How does a binder get a specific grip on a surface made mostly of small and aliphatic side chains? This site on a DUF4267 domain-containing protein from Bacteroidota poses that problem: its helices are largely nonpolar, while its loops mix greasy residues with a lysine and a serine.

Target sequence: MKKPIDAKTHGIIDYVFGGIQLIGPSLAGLNKEARVTYQMLSAAFTGVNVLTDTPVGLKKVLSMKAHQTADITFLAGMAALTASGMIKNDKKALAFHLGLLGLSAVNYLLTDYSDNAAQKEIESEF

The binder is a 114-residue nanobody, starting from this sequence: QVQLQESGGGLVQAGGSLRLSCAASGSISIFAAMGWYRQAPGKQREFVAISVVGFTDYAGSVKGRFTISRDNAKNTVYLQMNSLEPEDTAVYYCNVFQGLKDYWGQGTQVTVSA

This is the structural model for those sequences.
């Protein structure tokens, strides 16, 4: 089964997730601990995306395979954060977190991380 | 401002090893990418290795032979270069990328003789 999300689309989605993590907690009125945590996650997550070799990366030094490793690590960390007091004891934070975690998991599962897909996308943009 | 100082370059026979070090001074973000690039005579500077938030990646030509490591307490990044080939001969530059800005060291010469 071919996966529907290519390297370019994944990169765009990752920037959207970075923005949601950076601004979304404040707009949703989440507690300060959650807001700071998501800001740090946004910095790390967006930084990896900026460095990834996709059509929307800026520095293009990380392979899609390295990016995949970062994504699964991010998902595992997000899953573990669900049990934290800042998330589980605040209904707004829990809802925001589970929504973002679910969307991030779908993005991960549907993305084609092969180096060939990233290379083909870059060549098609010429 | 970030200042970078490389060390560890030199002359080595093919098959040998070298370890490069780069100490960074100034304020280094925990989100900064630290890495290594190299430039052979008459060629463009090329990517060698990078370390960012615990993730590493390498140029295909050095994968399996070079290892990047980082000591955040010392703001230092290392490049362990094994199984060196004459084609690895270049000036090796340390790089820090933070705040969408690149900071570069002065470079250290690595020469691999046949």
């Amino acid at each position: 089964m071919k996966k529907p999300i290519d390297a370019k689309t994944h990169g765009i989605i990752d920037y959207v997730f970075g923005g949601i993590q950076l601004i979304g907690p404040s707009l949703a009125g989440l507690n300060k601990e959650a807001r700071v945590t998501y800001q740090m996650l946004s910095a790390a997550f967006t930084g990896v995306n900026v460095l990834t070799d996709t059509p929307v990366g800026l520095k293009k030094v990380l392979s899609m395979k390295a990016h995949q490793t970062a994504d699964i690590t991010f998902l595992a960390g997000m899953a573990a954060l669900t049990a934290s007091g800042m998330i589980k004891n605040d209904k707004k934070a829990l809802a925001f977190h589970l929504g973002l975690l679910g969307l991030s998991a779908v993005n991960y599962l549907l993305t084609d991380y092969s180096d060939n897909a990233a290379q083909k996308e870059i060549e098609s943009e010429f | 401002q970030v200042q970078l100082q490389e060390s560890g370059g030199g002359l080595v026979q093919a098959g040998g090893s070298l370890r490069l070090s780069c100490a960074a001074s100034g304020s280094i973000s925990i989100f900064a990418a630290m890495g290594w690039y190299r430039q052979a005579p008459g060629k463009q500077r090329e990517f060698v290795a990078i370390s960012v938030v615990g993730f590493t990646d390498y140029a295909g030509s050095v994968k399996g032979r070079f290892t990047i490591s980082r000591d955040n307490a010392k703001n230092t990044v290392y490049l362990q270069m094994n199984s060196l080939e004459p084609e690895d001969t270049a000036v090796y530059y340390c790089n820090v990328f933070q705040g969408l800005k690149d900071y570069w060291g002065q470079g250290t010469q690595v020469t691999v003789s046949a």

All structures and outcomes here are model predictions, untested by experiment. Numbering runs sequentially along each chain and follows no antibody scheme. Each mutant is made from, and compared with, the best design so far, called the baseline.

## Mutant 1

Q: Would the I50P mutant outcompete the baseline for the target?

A: No, it is predicted to lose badly. Ile50 in the binder's CDR2 rests against target Leu51 and Val61, whereas the proline mutant cannot be placed reliably. Proline offers less reach and no backbone NH, so it may disturb both packing and local structure.

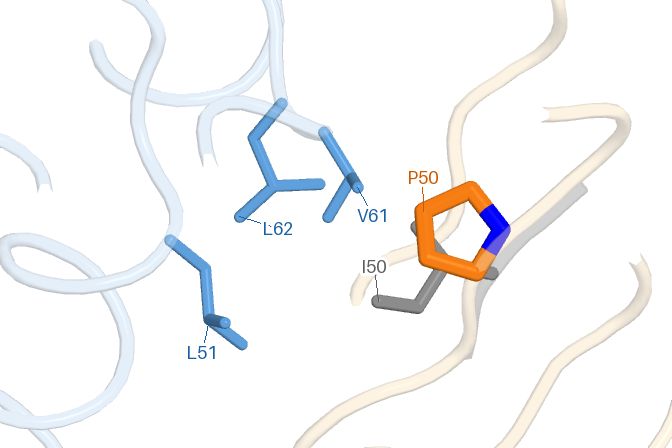
I50P beside target Leu51, Val61 and Leu62, with the old side chain gray, the new one orange and target residues blue. Here and below, any dashes link polar atoms that lie close in one sampled model; only those that persist from model to model count as bonds in the text.

## Mutant 2

Q: Should F31W with D57G be considered a downgrade?

A: Yes, a large predicted downgrade. Binder Phe31, in CDR1, covers target Met40, Ala43 and Ala44. Binder Asp57, in CDR2, touches target Leu62 and Ala66 and hydrogen-bonds to Ser63, including its backbone. No dependable complex emerges for the mutant. Tryptophan may be too bulky, and glycine has no side chain for those bonds; either could be responsible.

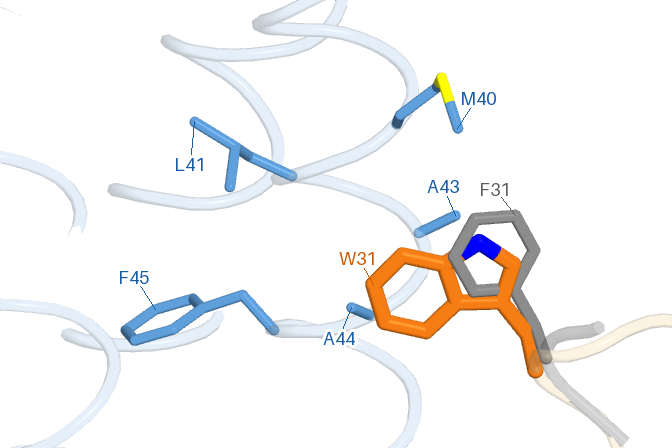
F31W, laid onto the earlier design's pose, near target Met40, Ala43 and Ala44.

## Mutant 3

Q: Where does N95Y belong: stronger binder, weaker binder or no change?

A: It is predicted to be much weaker. Asn95 in the binder's CDR3 hydrogen-bonds to target Lys59. With tyrosine the binding arrangement becomes uncertain, perhaps because the ring cannot fit where the small amide sits.

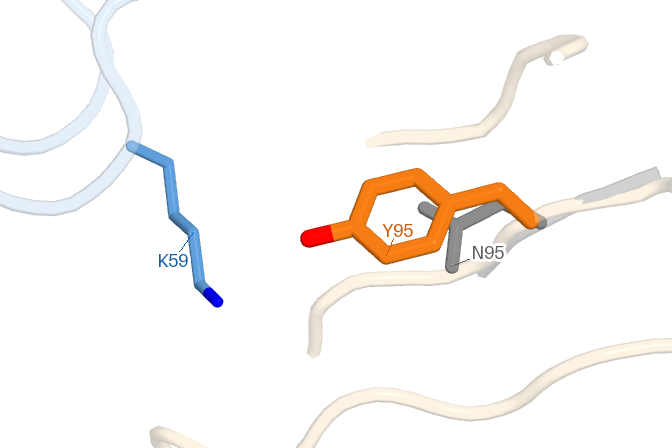
N95Y beside target Lys59.

## Mutant 4

Q: Can F55M be regarded as beneficial for engaging the target?

A: No, it is computed to be about neutral, so the baseline stays. Binder Phe55, in CDR2, lies against target Thr69, Ala70 and Thr73, while methionine meets Ala66 and Ala70. One patch of packing seems to substitute for another, suggesting that the ring is dispensable.

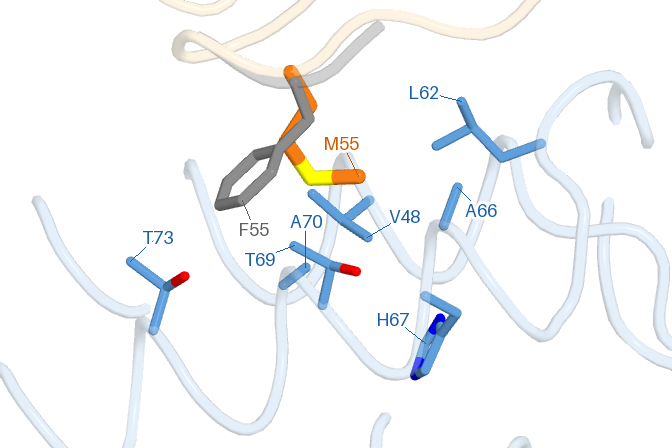
F55M near target Ala66, Thr69, Ala70 and Thr73.

## Mutant 5

Q: Would N95L beat the baseline to the target?

A: No, it is expected to lose. Leucine cannot make asparagine's hydrogen bond and only grazes target Lys59, while binder Ile50 loses contact with target Leu51. A nonpolar side chain is probably a poor partner for the lysine's charged tip.

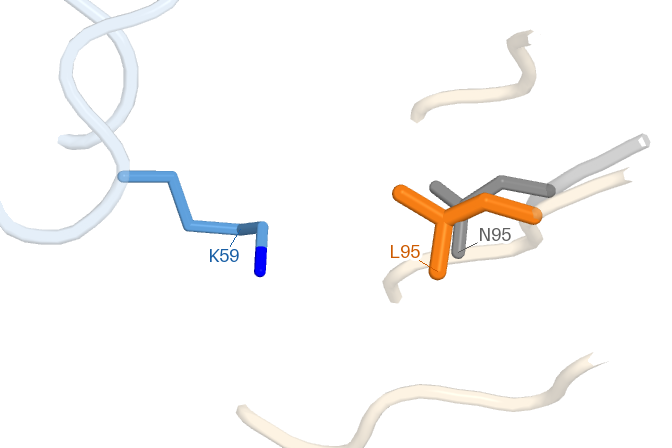
N95L beside target Lys59.

## Mutant 6

Q: Is V52I with N95D a step down from the baseline?

A: No, it is a predicted upgrade, and both mutations are carried forward. Binder Val52, in CDR2, touches target Leu51; the larger isoleucine also reaches Gly47 and Val48. Binder Asp95 turns the hydrogen bond with target Lys59 into a salt bridge, joining the one from binder Asp102.

Elsewhere, the binder's framework Tyr37 gains a hydrogen bond to that lysine, and its Ile50 trades target Leu51 for Leu62. Fuller packing and charge pairing may both help, but their shares cannot be separated.

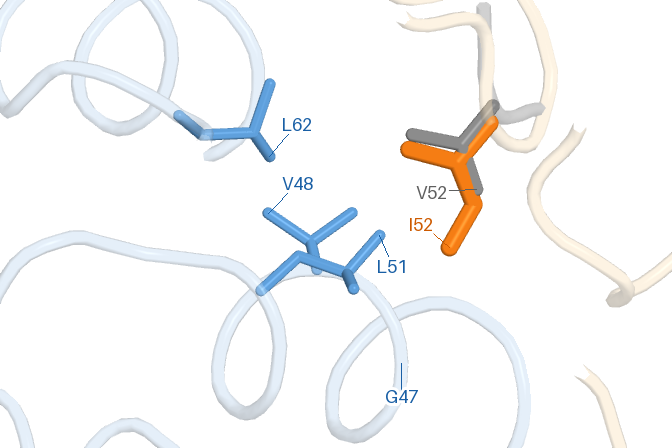
V52I near target Gly47, Val48, Leu51 and Leu62.

## Mutant 7

Q: Do I30V and F31L together give stronger, weaker or unchanged binding?

A: Far weaker, by prediction. Binder Ile30 only brushes target Met40, and valine makes no lasting contact. Binder Leu31 keeps target Ala43 and Ala44 but lacks phenylalanine's contact with Met40. The binder's Val53 also leaves target Ala44, and its Ile50 shifts back from Leu62 to Leu51. The smaller CDR1 side chains may cover this helix too thinly.

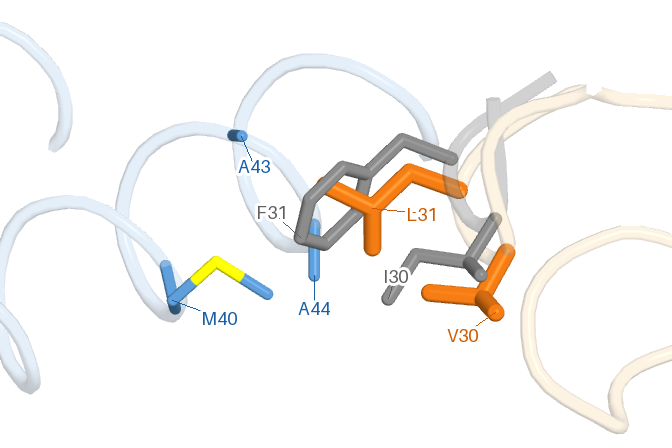
F31L and I30V near target Met40, Ala43 and Ala44.

## Mutant 8

Q: Does F31D with D57L benefit engagement of the target?

A: No, the pair is modelled as highly detrimental, and no convincing pose results. One mutation puts a charge where a ring covered target Met40, Ala43 and Ala44. The other puts a hydrocarbon where aspartate hydrogen-bonded to target Ser63. Each looks chemically mismatched.

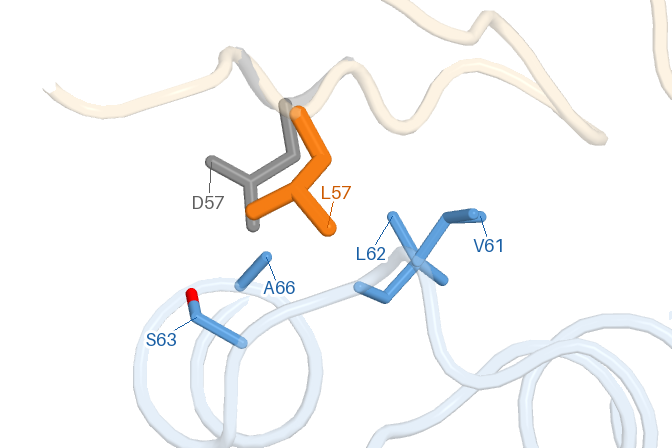
D57L, laid onto the earlier design's pose, near target Leu62, Ser63 and Ala66.

## Mutant 9

Q: Would a mutant carrying I52F and F97Y outcompete the baseline?

A: Yes, it is predicted to, and it becomes the baseline. Binder Phe52 keeps isoleucine's contacts with target Gly47, Val48 and Leu51 and adds Ala44. Glycine and alanine leave a shallow place on a helix, which a flat ring may fill well.

In CDR3, binder Tyr97 retains target Leu51 and Lys59 but gives up Val50. Binder Ala33 and Ile50 regain target Leu51, although Ile50 leaves target Leu62 and binder Val53 leaves target Ala44. Neither mutation can be credited alone.

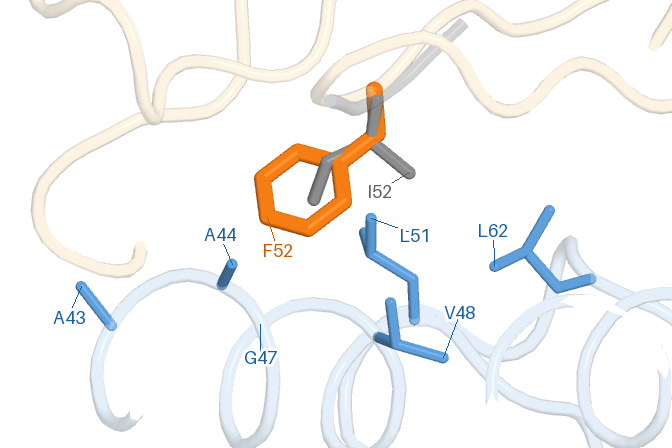
I52F near target Ala44, Gly47, Val48 and Leu51.

## Mutant 10

Q: Should we count Y97V with D102Y as a downgrade?

A: Yes, a severe one in the predictions. In the baseline, binder Tyr97 lies against target Leu51 and Lys59, and binder Asp102 pairs with that lysine's charge. The mutant has no trustworthy placement, plausibly because the lysine loses a neighbouring ring and an acidic partner together.

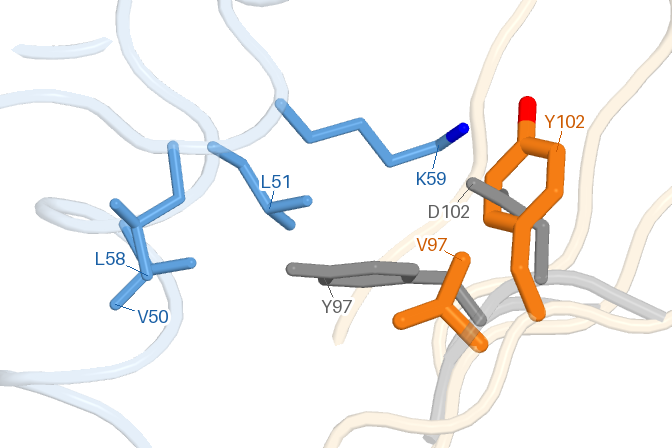
Y97V and D102Y, laid onto the earlier design's pose, near target Val50, Leu51, Leu58 and Lys59.

## Mutant 11

Q: Which bin fits F31V with I50F: stronger, weaker or no change?

A: Much weaker binding is expected, with no well-defined complex. Valine is probably too short to replace the ring over target Met40, Ala43 and Ala44. Phenylalanine may meanwhile crowd target Leu51 and Val61, where isoleucine fitted.

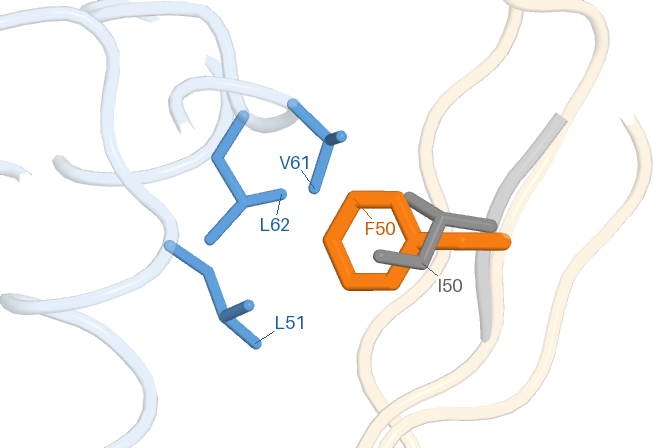
I50F near target Leu51, Val61 and Leu62.

## Mutant 12

Q: Can F55L be called beneficial for binding?

A: Yes, it is predicted to help, and it joins the baseline. Phenylalanine touched target Thr69, Ala70 and Thr73. Leucine gives up Thr73 but adds target Val48, Leu62 and Ala66, and binder Val53 returns to target Ala44. Since methionine was neutral in an earlier baseline, the gain probably reflects how leucine's compact, branched shape fits among these residues, beyond simple greasiness.

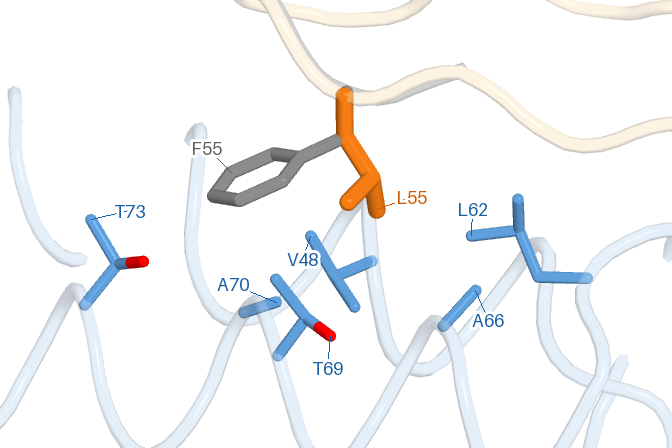
F55L near target Val48, Leu62, Ala66, Thr69, Ala70 and Thr73.

## Mutant 13

Q: Would F52L with D57N win the target from the baseline?

A: No, it is predicted to lose by a wide margin, and its pose is unresolved. Leucine may cover less of the target stretch from Ala44 to Leu51 than the ring does. Asparagine swaps an acceptor oxygen for a donor group and removes the charge, which could upset the hydrogen bonds to target Ser63.

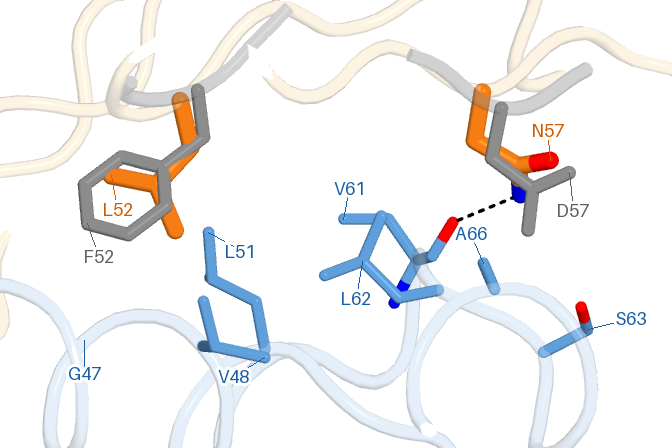
F52L and D57N near target Gly47, Val48, Leu51, Leu62 and Ser63.

## Mutant 14

Q: Does D57N with Y97F amount to a downgrade?

A: Yes, a large computed downgrade. Binder Asn57 keeps target Leu62 but loses Ser63 and Ala66, hydrogen-bonding to the backbone of target Val61 instead. Binder Phe97 keeps target Leu51 and Lys59 and adds Val50, while binder Ile50, Val53 and Leu55 each lose some packing. Phenylalanine served at position 97 in earlier baselines, so D57N is the likelier cause, though it is not tested alone.

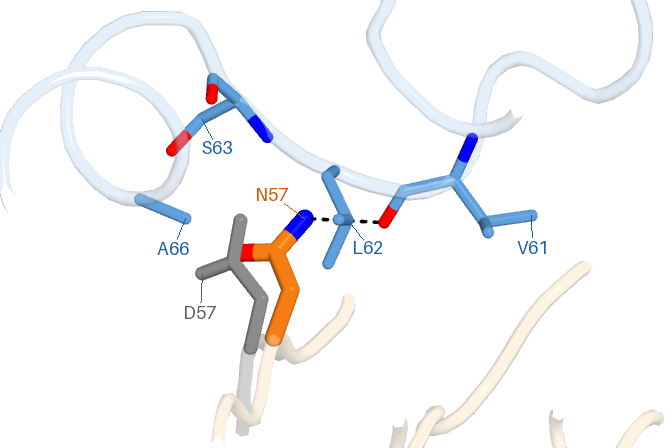
D57N near target Val61, Leu62, Ser63 and Ala66.

## Mutant 15

Q: Is the mutant with L55F and Y97Q a stronger binder, a weaker one or unchanged?

A: It is modelled as far weaker and cannot be positioned with confidence. L55F undoes the leucine that reached target Val48, Leu62 and Ala66. Y97Q replaces the ring against target Leu51 and Lys59 with a flexible polar chain. Both probably contribute.

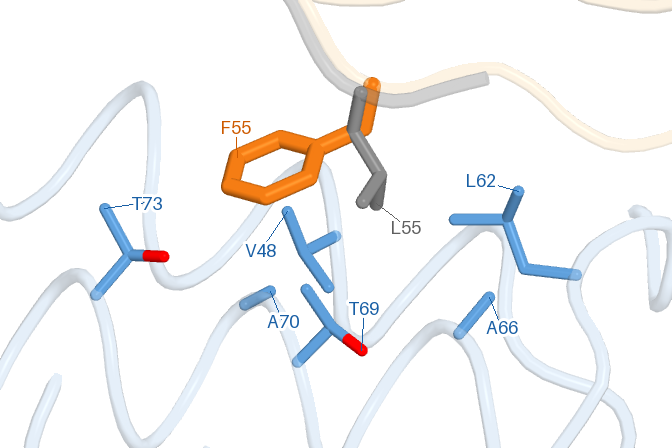
L55F near target Val48, Leu62, Ala66 and Ala70.

## Mutant 16

Q: Is Y97I beneficial for engaging the target?

A: No, it is predicted to be very detrimental. Isoleucine still touches target Lys59 but misses Leu51. Binder Ala33 and Ile50 also lose that leucine, and binder Tyr37 loses its hydrogen bond to the lysine. This single mutation suggests that a ring here supports the surrounding contacts in a way a branched aliphatic chain cannot.

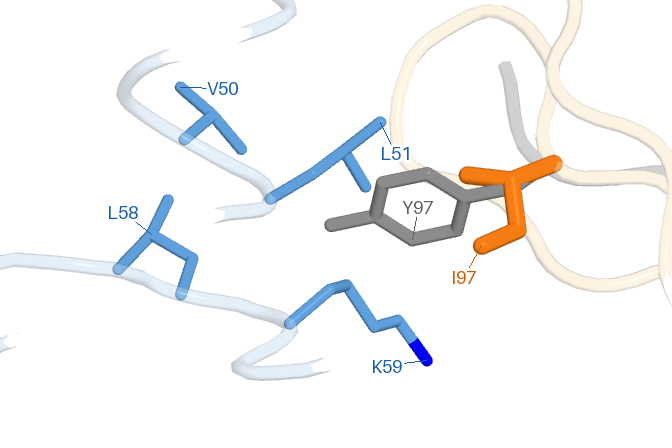
Y97I near target Val50, Leu51, Leu58 and Lys59.

## Mutant 17

Q: Would F31L with L55S outcompete the baseline?

A: No, a heavy loss is predicted. Binder Leu31 again holds target Ala43 and Ala44 without Met40. Binder Ser55 merely skims target Ala70, abandoning leucine's broad contact, and binder Val53 loses target Ala44. Reduced nonpolar burial at both mutated positions is a likely explanation.

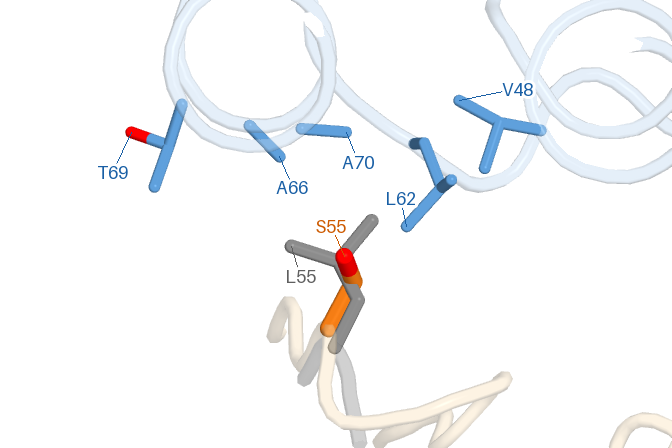
L55S near target Val48, Leu62, Ala66, Thr69 and Ala70.

## Mutant 18

Q: Should D57Q with L100Y be judged a downgrade?

A: Yes, it is a predicted downgrade. Binder Gln57 preserves the hydrogen bonds to target Ser63 and contact with Leu62, but loses Ala66. In CDR3, binder Tyr100 keeps leucine's contact with target Leu58 and adds Val50, which binder Tyr97 now touches too. However, binder Ile50 loses target Leu51, and binder Leu55 loses target Leu62 and Ala66. The larger side chains may gain contact around CDR3 at the expense of CDR2 packing.

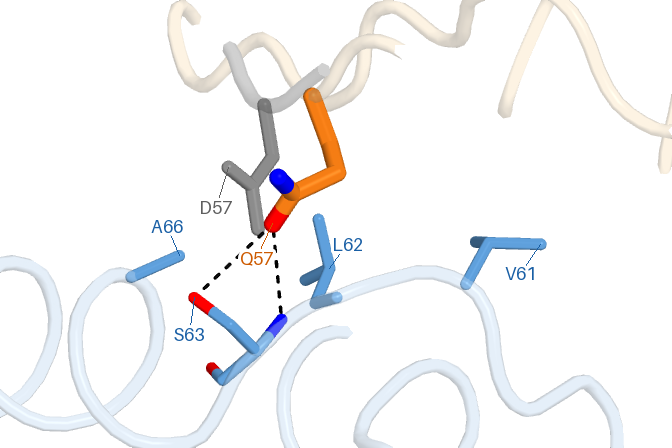
D57Q near target Val61, Leu62, Ser63 and Ala66.

## What the target wants

The best design is mutant 12, which carries V52F, F55L, N95D and F97Y relative to the start. It is predicted to bind far better than the starting nanobody, with a confidently modelled interface.

Final sequence: QVQLQESGGGLVQAGGSLRLSCAASGSISIFAAMGWYRQAPGKQREFVAISFVGLTDYAGSVKGRFTISRDNAKNTVYLQMNSLEPEDTAVYYCDVYQGLKDYWGQGTQVTVSA

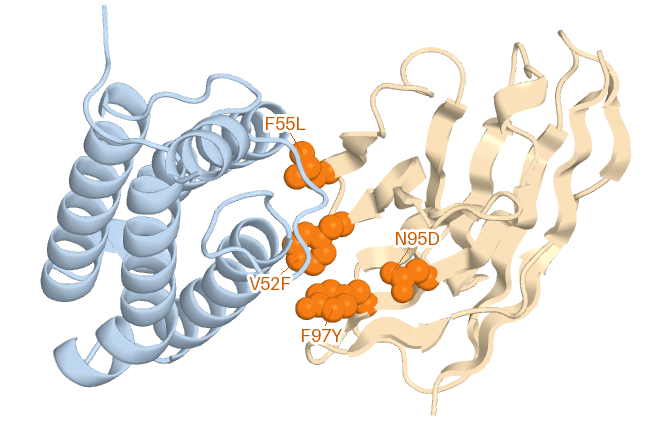
The final complex, with the target pale blue, the binder pale orange and side chains that differ from the start as orange spheres.

The predictions favor nonpolar side chains shaped to each patch. Binder Phe31 covers target Met40, Ala43 and Ala44, binder Phe52 lies over target Gly47 and its neighbours, and binder Leu55 fits among target Val48, Leu62 and Ala66. Against target Leu51, they favor the binder's Ile50 and an aromatic ring at position 97.

At the polar spots, they favor short acidic side chains: binder Asp95 and Asp102 for target Lys59, supported by binder Tyr37, and binder Asp57 for target Ser63.

They disfavor proline at binder position 50, leucine or tyrosine at 95, and isoleucine at 97. Replacing binder Phe31, Phe52, Asp57 or Asp102, or putting serine at 55, also looks costly, although that evidence comes only from paired mutations.